# Fitting a helical minibinder to dihydrofolate reductase

How does a small helical protein cover a surface where oily and charged side chains lie side by side? That was the problem posed by this site on dihydrofolate reductase. Its phenylalanines, leucines and prolines offered hydrophobic packing, but among them sat arginines, lysines and acidic residues, whose charges are costly to take out of water without a partner.

Target sequence: MTWVGLIWAEARGGVIGAEGGMPWNVPEDLAHFKEKTFGAPVIMGRKTWDSLPARFRPLPGRDNIVVTRQQDWSAEGATRAATVTDAVRGHDRVWIIGGAEIFRLVITDADRLEVTELDLDVSGDAYAPDTTGWRLVDESEWATSRTGIRYRFLGYER

Starting binder sequence: ESKFMKEIREILRDPSAPYELKLRYLYVHASEYVLKNAKSEKHAKELEDEFLDIVDEELEELKKR

Here is the predicted structure of the unmutated complex.
């Protein structure tokens, strides 16, 4: 049985993506992401994989698994899976890193949500999945990033 | 500025990828770069700070628009 974690950062209103909006930078969250995902496979949608320059693919230090229905799809540095169920097979623990569509597909079967909450108002076009029914089990104090953005880390389980 | 750090700037200026995911990927790569190239713990901190400064600079440039 594979342990499945989802990891994302969200602004107010559950915004996880914003086309053309002001980007956020919270180095403490970047370090958190690196720490949490180290040593476990990361699973992402094809659009997420394709959006990164080839020089920076794959994410080092861990298996990169790309979920796509395109049977002919392949890329150096990635393992293709047709479904998330296939992507998790054979692993002890995995992290789903996005995007929003993949999060929504898997949240009902996940074991943990690792959420960075940002005290930031931005307009967006991608949103975090519904966390109804999840129990908050870990909650850090609010802190101020070196960039001035207030943030905290939330862990949900069920 | 090293070749690696120049590549970081170029990617940050490229609008084609979501910033939040882009930064997560770049940070992991920067951490690998630091491990590979640092000559001491002090040097490792200097390299990490250089990366973070580049990110801050590029985001400040974006905010001016």
């Amino acid at each position: 049985m594979t342990w499945v974690g989802l990891i994302w950062a969200e602004a107010r209103g559950g915004v996880i993506g914003a086309e053309g909006g002001m980007p956020w930078n919270v180095p403490e969250d970047l370090a958190h992401f690196k720490e949490k995902t180290f040593g476990a496979p990361v699973i992402m949608g094809r659009k997420t994989w394709d959006s990164l320059p080839a020089r920076f693919r794959p994410l080092p230090g861990r298996d990169n698994i790309v979920v796509t229905r395109q049977q002919d799809w392949s890329a150096e540095g990635a393992t293709r899976a047709a479904t998330v169920t296939d992507a998790v097979r054979g692993h002890d623990r995995v992290w789903i890193i996005g995007g929003a569509e993949i999060f929504r597909l898997v949240i009902t079967d996940a074991d943990r949500l690792e959420v960075t909450e940002l005290d930031l108002d931005v307009s967006g076009d991608a949103y975090a999945p519904d966390t109804t029914g999840w129990r908050l089990v870990d909650e850090s104090e609010w802190a101020t990033s070196r960039t001035g953005i207030r943030y905290r880390f939330l862990g949900y389980e069920r | 500025e090293s070749k690696f750090m120049k590549e970081i700037r170029e990617i940050l200026r490229d609008p084609s990828a979501p910033y939040e995911l882009k930064l997560r990927y770049l940070y992991v790569h920067a951490s690998e770069y630091v491990l590979k190239n640092a000559k001491s713990e002090k040097h490792a901190k200097e390299l990490e700070d250089e990366f973070l400064d580049i990110v801050d600079e590029e985001l400040e440039e974006l905010k001016k628009r």

The binder had 65 residues in three helices. Helix 1 lay against the target loop carrying Phe56, helix 2 ran through the middle of the site, and helix 3 reached the target's Asn25 and Arg146. Each variant was made from the best design so far and compared with it. All structures and effects came from computation, and none was measured at the bench.

## Arginine 24 to isoleucine and valine 28 to aspartate

Swapping arginine 24 to isoleucine and valine 28 to aspartate, both in helix 2, gave a predicted loss. Arg24 had formed a salt bridge with target Asp29 and lain against Trp8, Leu30 and Phe33, whereas isoleucine reached only Phe33. Asp28 gained a salt bridge to target Arg62 but gave up valine's contact with Phe33. The binder's Tyr25 and Tyr27 also lost target Ile97 and Lys34, respectively. This variant alone could not divide the blame between the swaps.

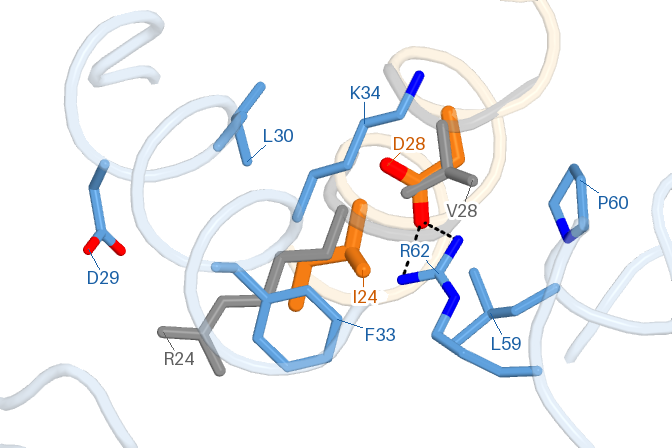
Arginine 24 to isoleucine and valine 28 to aspartate, with old side chains gray, new ones orange, and target residues, including Asp29, Phe33 and Arg62, blue. In every panel, a dashed line is a polar contact in that particular model; the text follows the consensus of the predictions, so the two can differ.

## Isoleucine 11 to lysine

Isoleucine 11 to lysine was predicted to be severely damaging. From helix 1, Ile11 had rested on target Pro53 and Phe56, and with lysine the binder could not be placed reliably. A charge was probably unwelcome against those nonpolar rings.

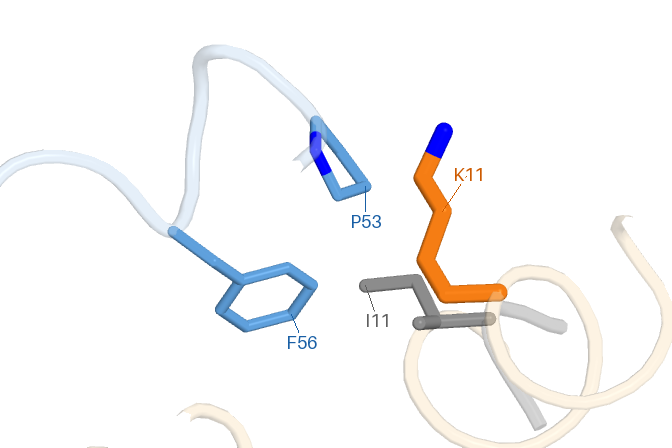
Isoleucine 11 to lysine beside target Pro53 and Phe56.

## Histidine 29 to aspartate

A large predicted loss followed the swap of histidine 29 to aspartate in helix 2. His29 had hydrogen bonded to the target backbone at Phe56 and Pro58 while leaning on Phe56 and Pro60. The variant yielded no dependable model of the complex. Aspartate, lacking both a ring and a side-chain hydrogen bond donor, presumably could do neither job.

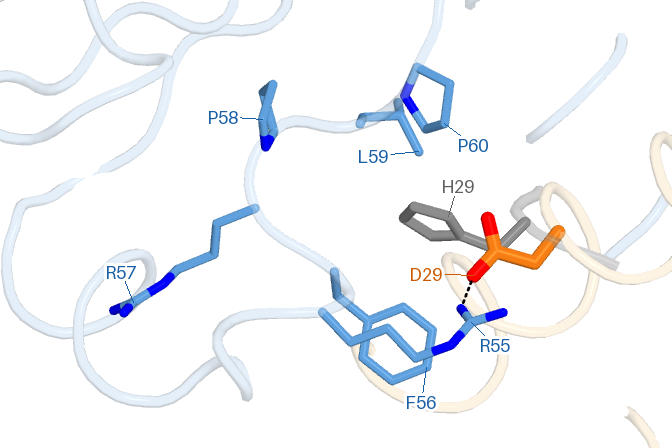
Histidine 29 to aspartate along the target loop from Arg55 to Pro60.

## Phenylalanine 4 to glutamine

Changing phenylalanine 4 to glutamine was predicted to be highly damaging. Near the start of helix 1, Phe4 had packed against target Phe56, and without it the binder's position became uncertain. A polar amide was likely a poor substitute in a contact between aromatic residues.

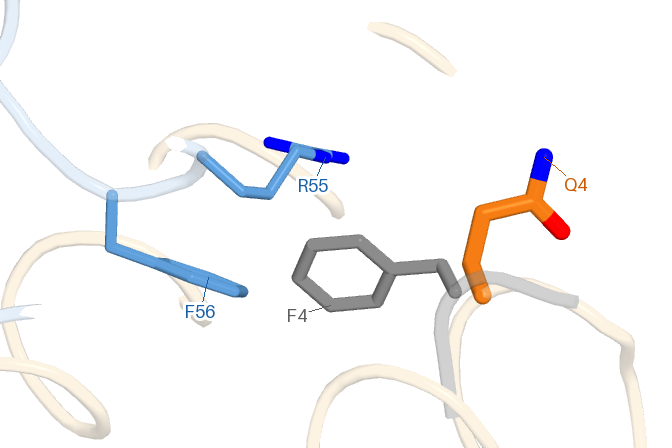
Phenylalanine 4 to glutamine near target Arg55 and Phe56, with the variant laid onto the earlier design's pose.

## Glutamate 7 to tryptophan and leucine 59 to phenylalanine

Together, glutamate 7 to tryptophan and leucine 59 to phenylalanine were predicted to be damaging. Glu7 in helix 1 had paired with target Arg55, and the binder's Leu59 in helix 3 had touched target Pro23 and Asn25. Neither new ring could be located with confidence. Added bulk or the missing charge may have mattered, but the effects could not be separated.

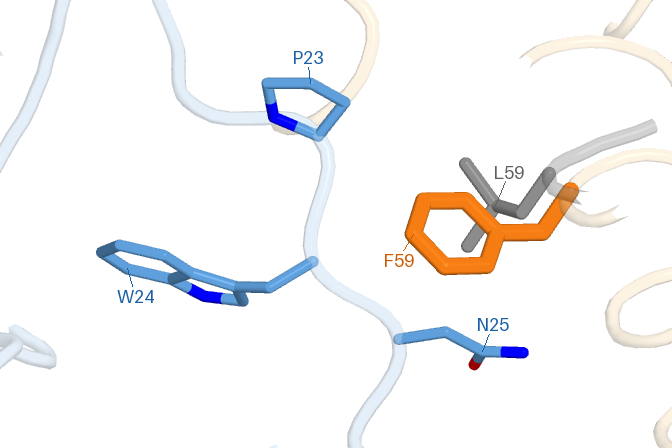
Leucine 59 to phenylalanine near target Pro23, Trp24 and Asn25.

## Tyrosine 27 to glutamine

Tyrosine 27 to glutamine brought a heavy predicted loss. The ring had extended from helix 2 across Leu30, Ala31 and Lys34 on a target helix. No convincing arrangement emerged for the variant, which suggested that this patch needed a broader, less polar partner than glutamine.

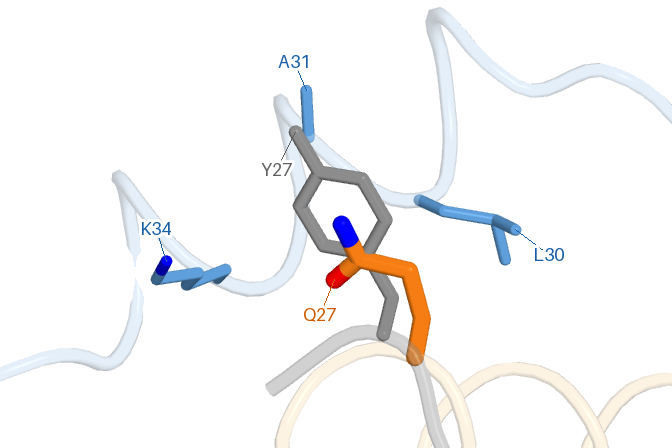
Tyrosine 27 to glutamine facing target Leu30, Ala31 and Lys34.

## Arginine 24 to isoleucine

On its own, arginine 24 to isoleucine was predicted to be severely damaging. The complex could not be modelled reliably, plausibly because a short, neutral side chain could neither pair with target Asp29 nor span Trp8, Leu30 and Phe33. The loss had been milder with Asp28 also in the binder, so its bridge to target Arg62 may have offered some compensation.

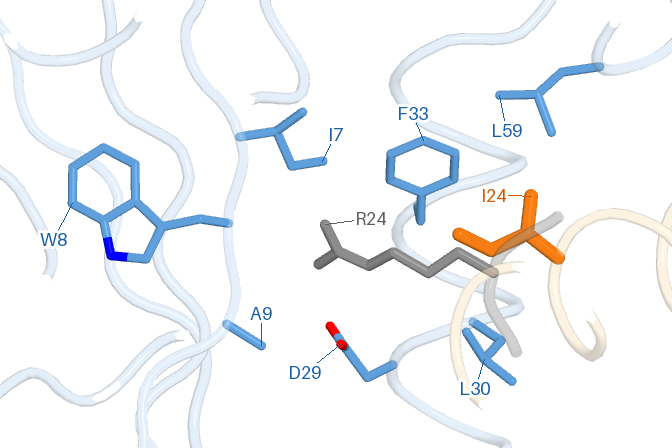
Arginine 24 to isoleucine among target Trp8, Asp29, Leu30 and Phe33.

## Glutamate 7 to alanine and alanine 17 to isoleucine

The pairing of glutamate 7 to alanine with alanine 17 to isoleucine was predicted to be tolerated. Ala7 lost the salt bridge but touched target Arg55 and Phe56, while binder residue 17, in the loop after helix 1, traded target Ser51 for Pro53. The binder's Tyr19 also picked up target Gly21 and Met22. These changes may have balanced out, and the starting design remained the best so far.

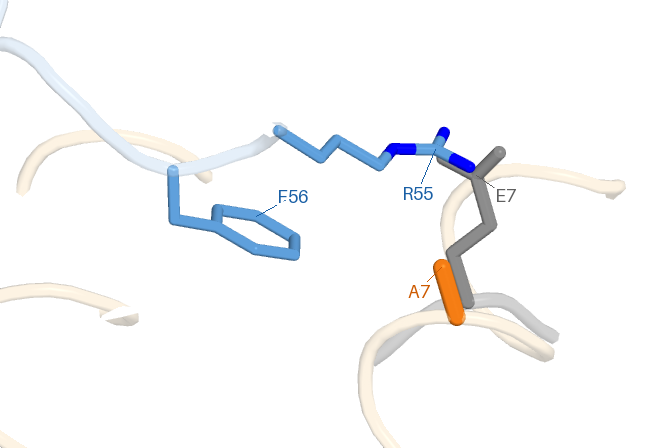
Glutamate 7 to alanine beside target Arg55 and Phe56.

## Isoleucine 11 to alanine

Isoleucine 11 to alanine was predicted to be advantageous and was carried forward. Alanine still touched target Pro53 and Phe56, and new contacts appeared elsewhere. The binder's Ala17 made a backbone-to-backbone hydrogen bond with target Ser51, Leu21 met target Leu52, and Tyr25 hydrogen bonded to target Asn64, although binder Leu59 left target Asn25. A smaller side chain perhaps let the binder settle differently without introducing lysine's charge.

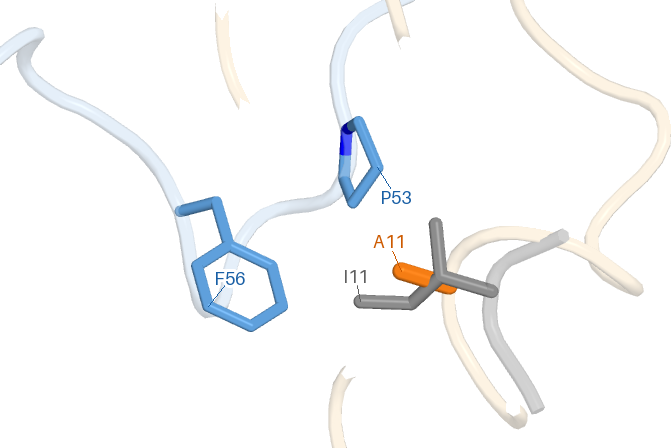
Isoleucine 11 to alanine beside target Pro53 and Phe56.

## Glutamate 7 to valine and tyrosine 25 to glutamate

Combining glutamate 7 to valine with tyrosine 25 to glutamate produced a large predicted loss. Val7 stayed against target Arg55 and Phe56 without the salt bridge. Glu25, in helix 2, kept target Leu52 and Leu59 but lost Ile97 and the bond to Asn64. The binder also lost Ala17's bond to target Ser51 and Lys22's contact with target Pro53. Since removing Glu7 had been tolerated in another pair, a carboxylate among leucines was the likelier cause, though it was not tested alone.

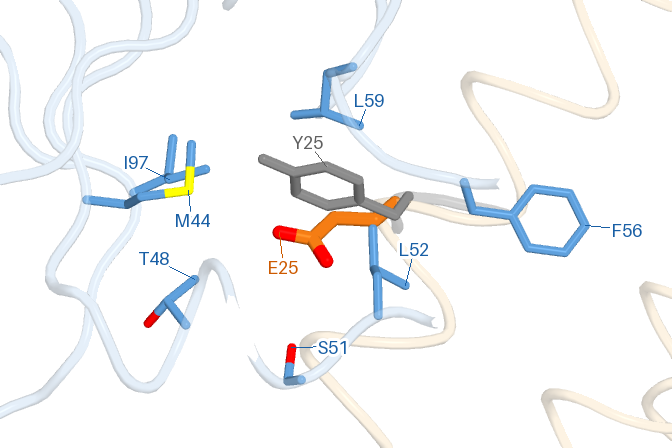
Tyrosine 25 to glutamate among target Leu52, Leu59 and Ile97.

## Proline 18 to glutamate

Proline 18 to glutamate gave a predicted gain, and this variant became the best design so far. In the loop before helix 2, proline had only grazed target Ser51. Glutamate lay against Thr48 and Ser51 on the target and hydrogen bonded to Thr48, an interaction unavailable to proline's side chain and a plausible source of the gain. Meanwhile, binder Ala17 parted from target Ser51, and binder Leu59 regained target Asn25.

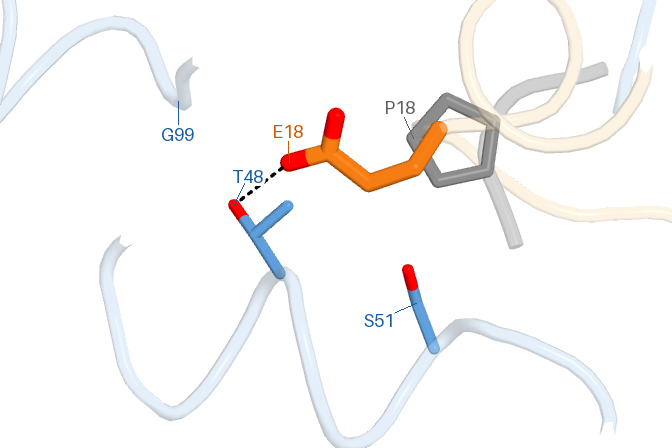
Proline 18 to glutamate near target Thr48, Ser51 and Gly99.

## Tyrosine 25 to valine and aspartate 49 to glutamate

The variant with tyrosine 25 to valine and aspartate 49 to glutamate was predicted to be advantageous, and both swaps were kept. In helix 3, Asp49 had scarcely reached target Arg146, whereas the longer glutamate formed a salt bridge with it. Val25 retained target Leu52 and Leu59 but lost Ile97 and Asn64, just as glutamate had, so its nonpolar character may have been the difference. Binder Leu21 and Val28 lost target Leu52 and Leu59, respectively. Neither swap could take sole credit.

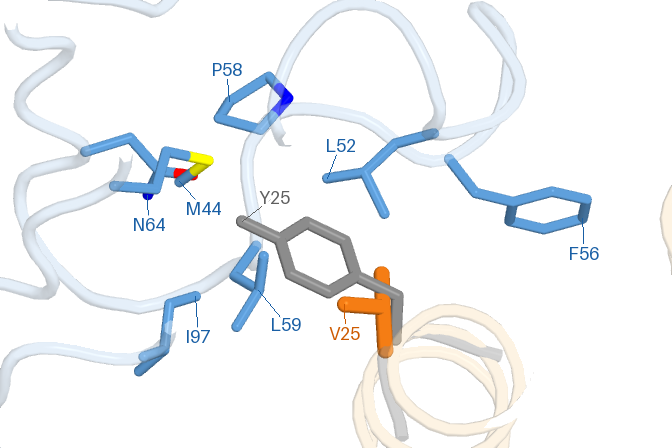
Tyrosine 25 to valine among target Leu52, Leu59, Asn64 and Ile97.

## Tyrosine 27 to phenylalanine

Tyrosine 27 to phenylalanine was predicted to be neutral and was not adopted. Phenylalanine covered the same target residues, Leu30, Ala31 and Lys34. Set beside the glutamine variant, this suggested that the ring mattered and the hydroxyl was dispensable.

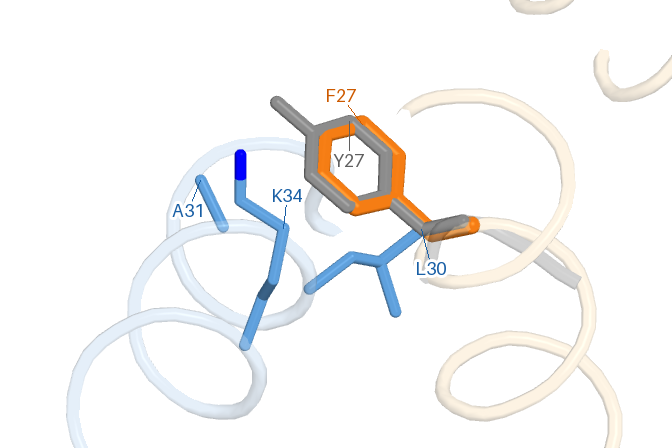
Tyrosine 27 to phenylalanine facing target Leu30, Ala31 and Lys34.

## Isoleucine 8 to leucine

In helix 1, isoleucine 8 to leucine was predicted to be tolerated. Either isomer supplied a hydrophobic surface for target Phe56. Binder Ala17 gained a backbone hydrogen bond with target Ala18, and binder Leu21 reached target Ile97, but with no clear benefit, so Ile8 stayed.

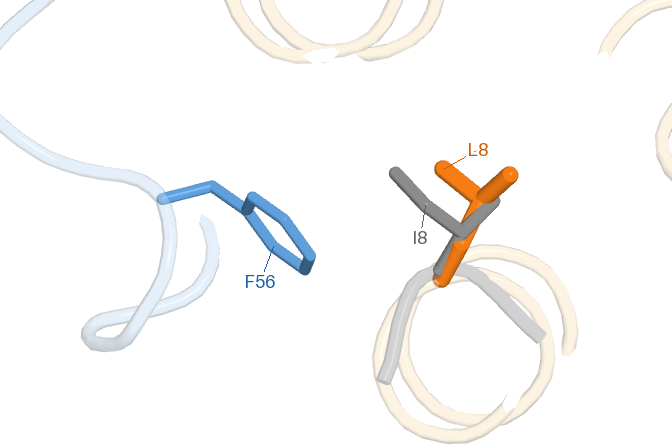
Isoleucine 8 to leucine beside target Phe56.

## Arginine 24 to phenylalanine

With arginine 24 to phenylalanine came a steep predicted loss. The ring touched target Asp29, Leu30 and Phe33 but lost Trp8 and the salt bridge. New contacts from binder Leu21 to target Ile97 and from binder Val25 to target Phe56 did not make up the difference. Covering the target's carboxylate without a countercharge was probably costly.

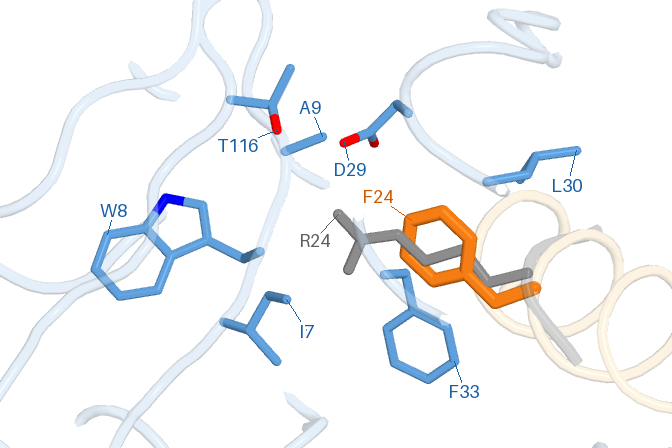
Arginine 24 to phenylalanine among target Trp8, Asp29, Leu30 and Phe33.

## Glutamate 7 to aspartate

Shortening glutamate 7 to aspartate gave neither a predicted gain nor a loss. In the best design so far, Glu7 rested on target Arg55 and Phe56 without a salt bridge. Aspartate kept those contacts and restored the bridge to Arg55, which apparently counted for little. Glu7 was retained.

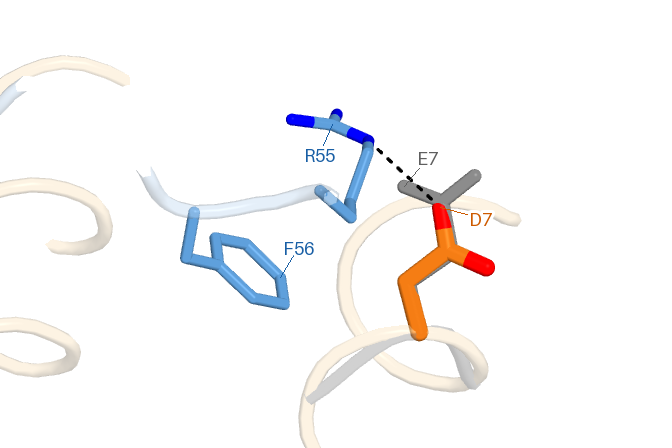
Glutamate 7 to aspartate beside target Arg55 and Phe56.

## Glutamate 20 to methionine

Glutamate 20 to methionine, early in helix 2, was predicted to be tolerated but was not carried forward. Methionine stayed against target Trp24 while losing the hydrogen bond to its backbone. Binder Tyr19, Leu21 and Leu59 gained target Gly21, Ile97 and Trp24, respectively, and binder Lys63 lost target Met22. Extra packing may have offset the missing bond.

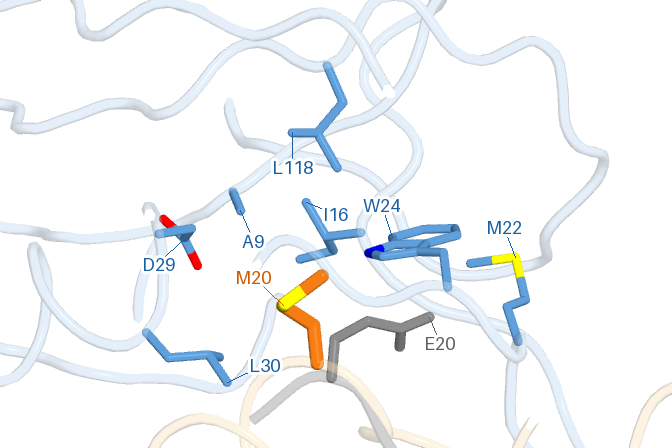
Glutamate 20 to methionine near target Ile16, Met22 and Trp24.

## Valine 28 to aspartate

By itself, valine 28 to aspartate was predicted to be damaging. Aspartate kept target Lys34 and Pro60 and again bridged to Arg62, but lost Phe33. With the binder's Arg24 in place, the new ion pair seemingly did not repay the cost of putting a charge in a largely hydrophobic spot.

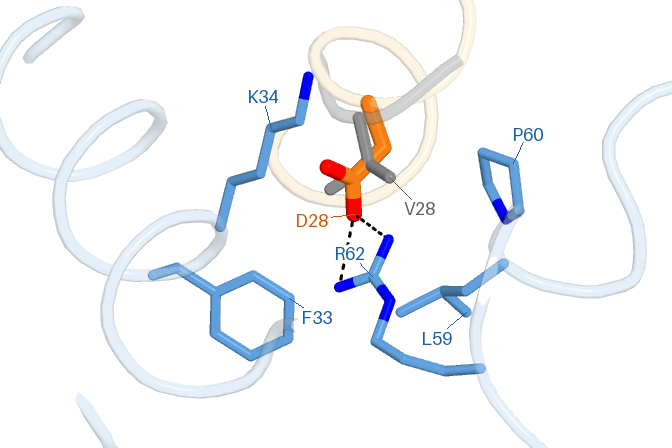
Valine 28 to aspartate among target Phe33, Lys34, Pro60 and Arg62.

## Glutamate 49 to lysine

The charge reversal of glutamate 49 to lysine was predicted to be tolerated, and Glu49 stayed. The salt bridge to target Arg146 disappeared, and lysine found no consistent partner on the target. That bridge therefore looked dispensable, hinting that the earlier paired gain owed more to the binder's Val25.

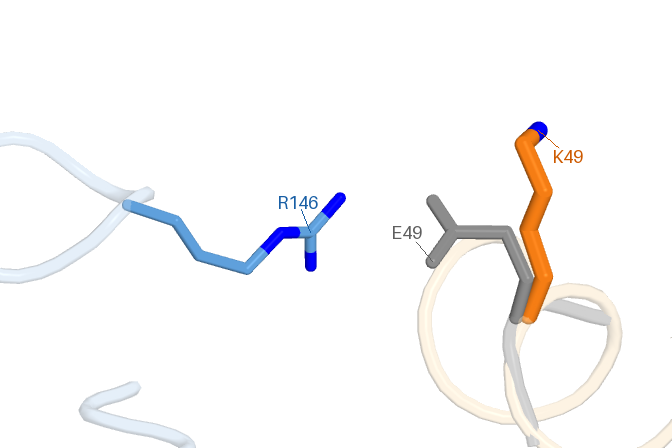
Glutamate 49 to lysine near target Arg146.

## The resulting design and what the target wanted

The best design overall carried isoleucine 11 to alanine, proline 18 to glutamate, tyrosine 25 to valine and aspartate 49 to glutamate. It showed a large predicted gain over the start, with a confidently modelled interface.

Final binder sequence: ESKFMKEIREALRDPSAEYELKLRVLYVHASEYVLKNAKSEKHAKELEEEFLDIVDEELEELKKR

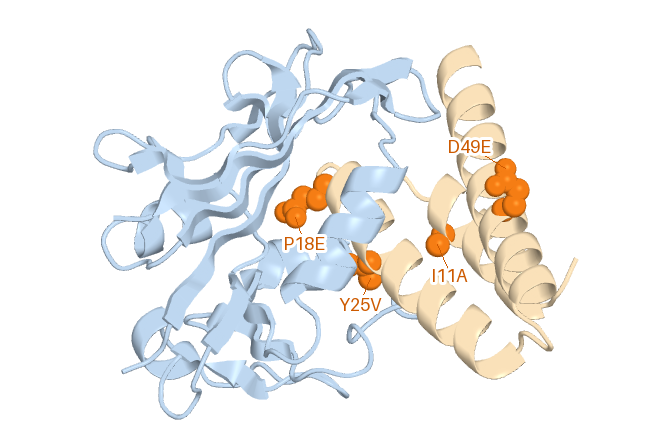
The whole final complex, with the target pale blue, the binder pale orange, and side chains that differ from the start shown as orange spheres.

The predictions favored an interface centered on helix 2. They called for arginine at binder position 24 to pair with target Asp29, an aromatic ring at 27 to cover target Leu30, Ala31 and Lys34, and histidine at 29 to bond with the backbone of the target's Phe56 loop. Valine suited binder positions 25 and 28, and glutamate at 18 added a hydrogen bond to target Thr48.

On helix 1, the predictions favored a nonpolar cradle for target Phe56, with phenylalanine at 4, isoleucine or leucine at 8, and a small alanine at 11. Binder positions 7, 20 and 49 allowed more freedom.

The choices to avoid, by these predictions, were hydrophobic replacements for Arg24, glutamine in place of the rings at 4 and 27, aspartate at 28 or 29, lysine at 11, and probably an acid at 25. An extra salt bridge was no guarantee of a predicted gain. The favored binder gave the target's Asp29 a countercharge and met its hydrophobic patches with nonpolar side chains of suitable size.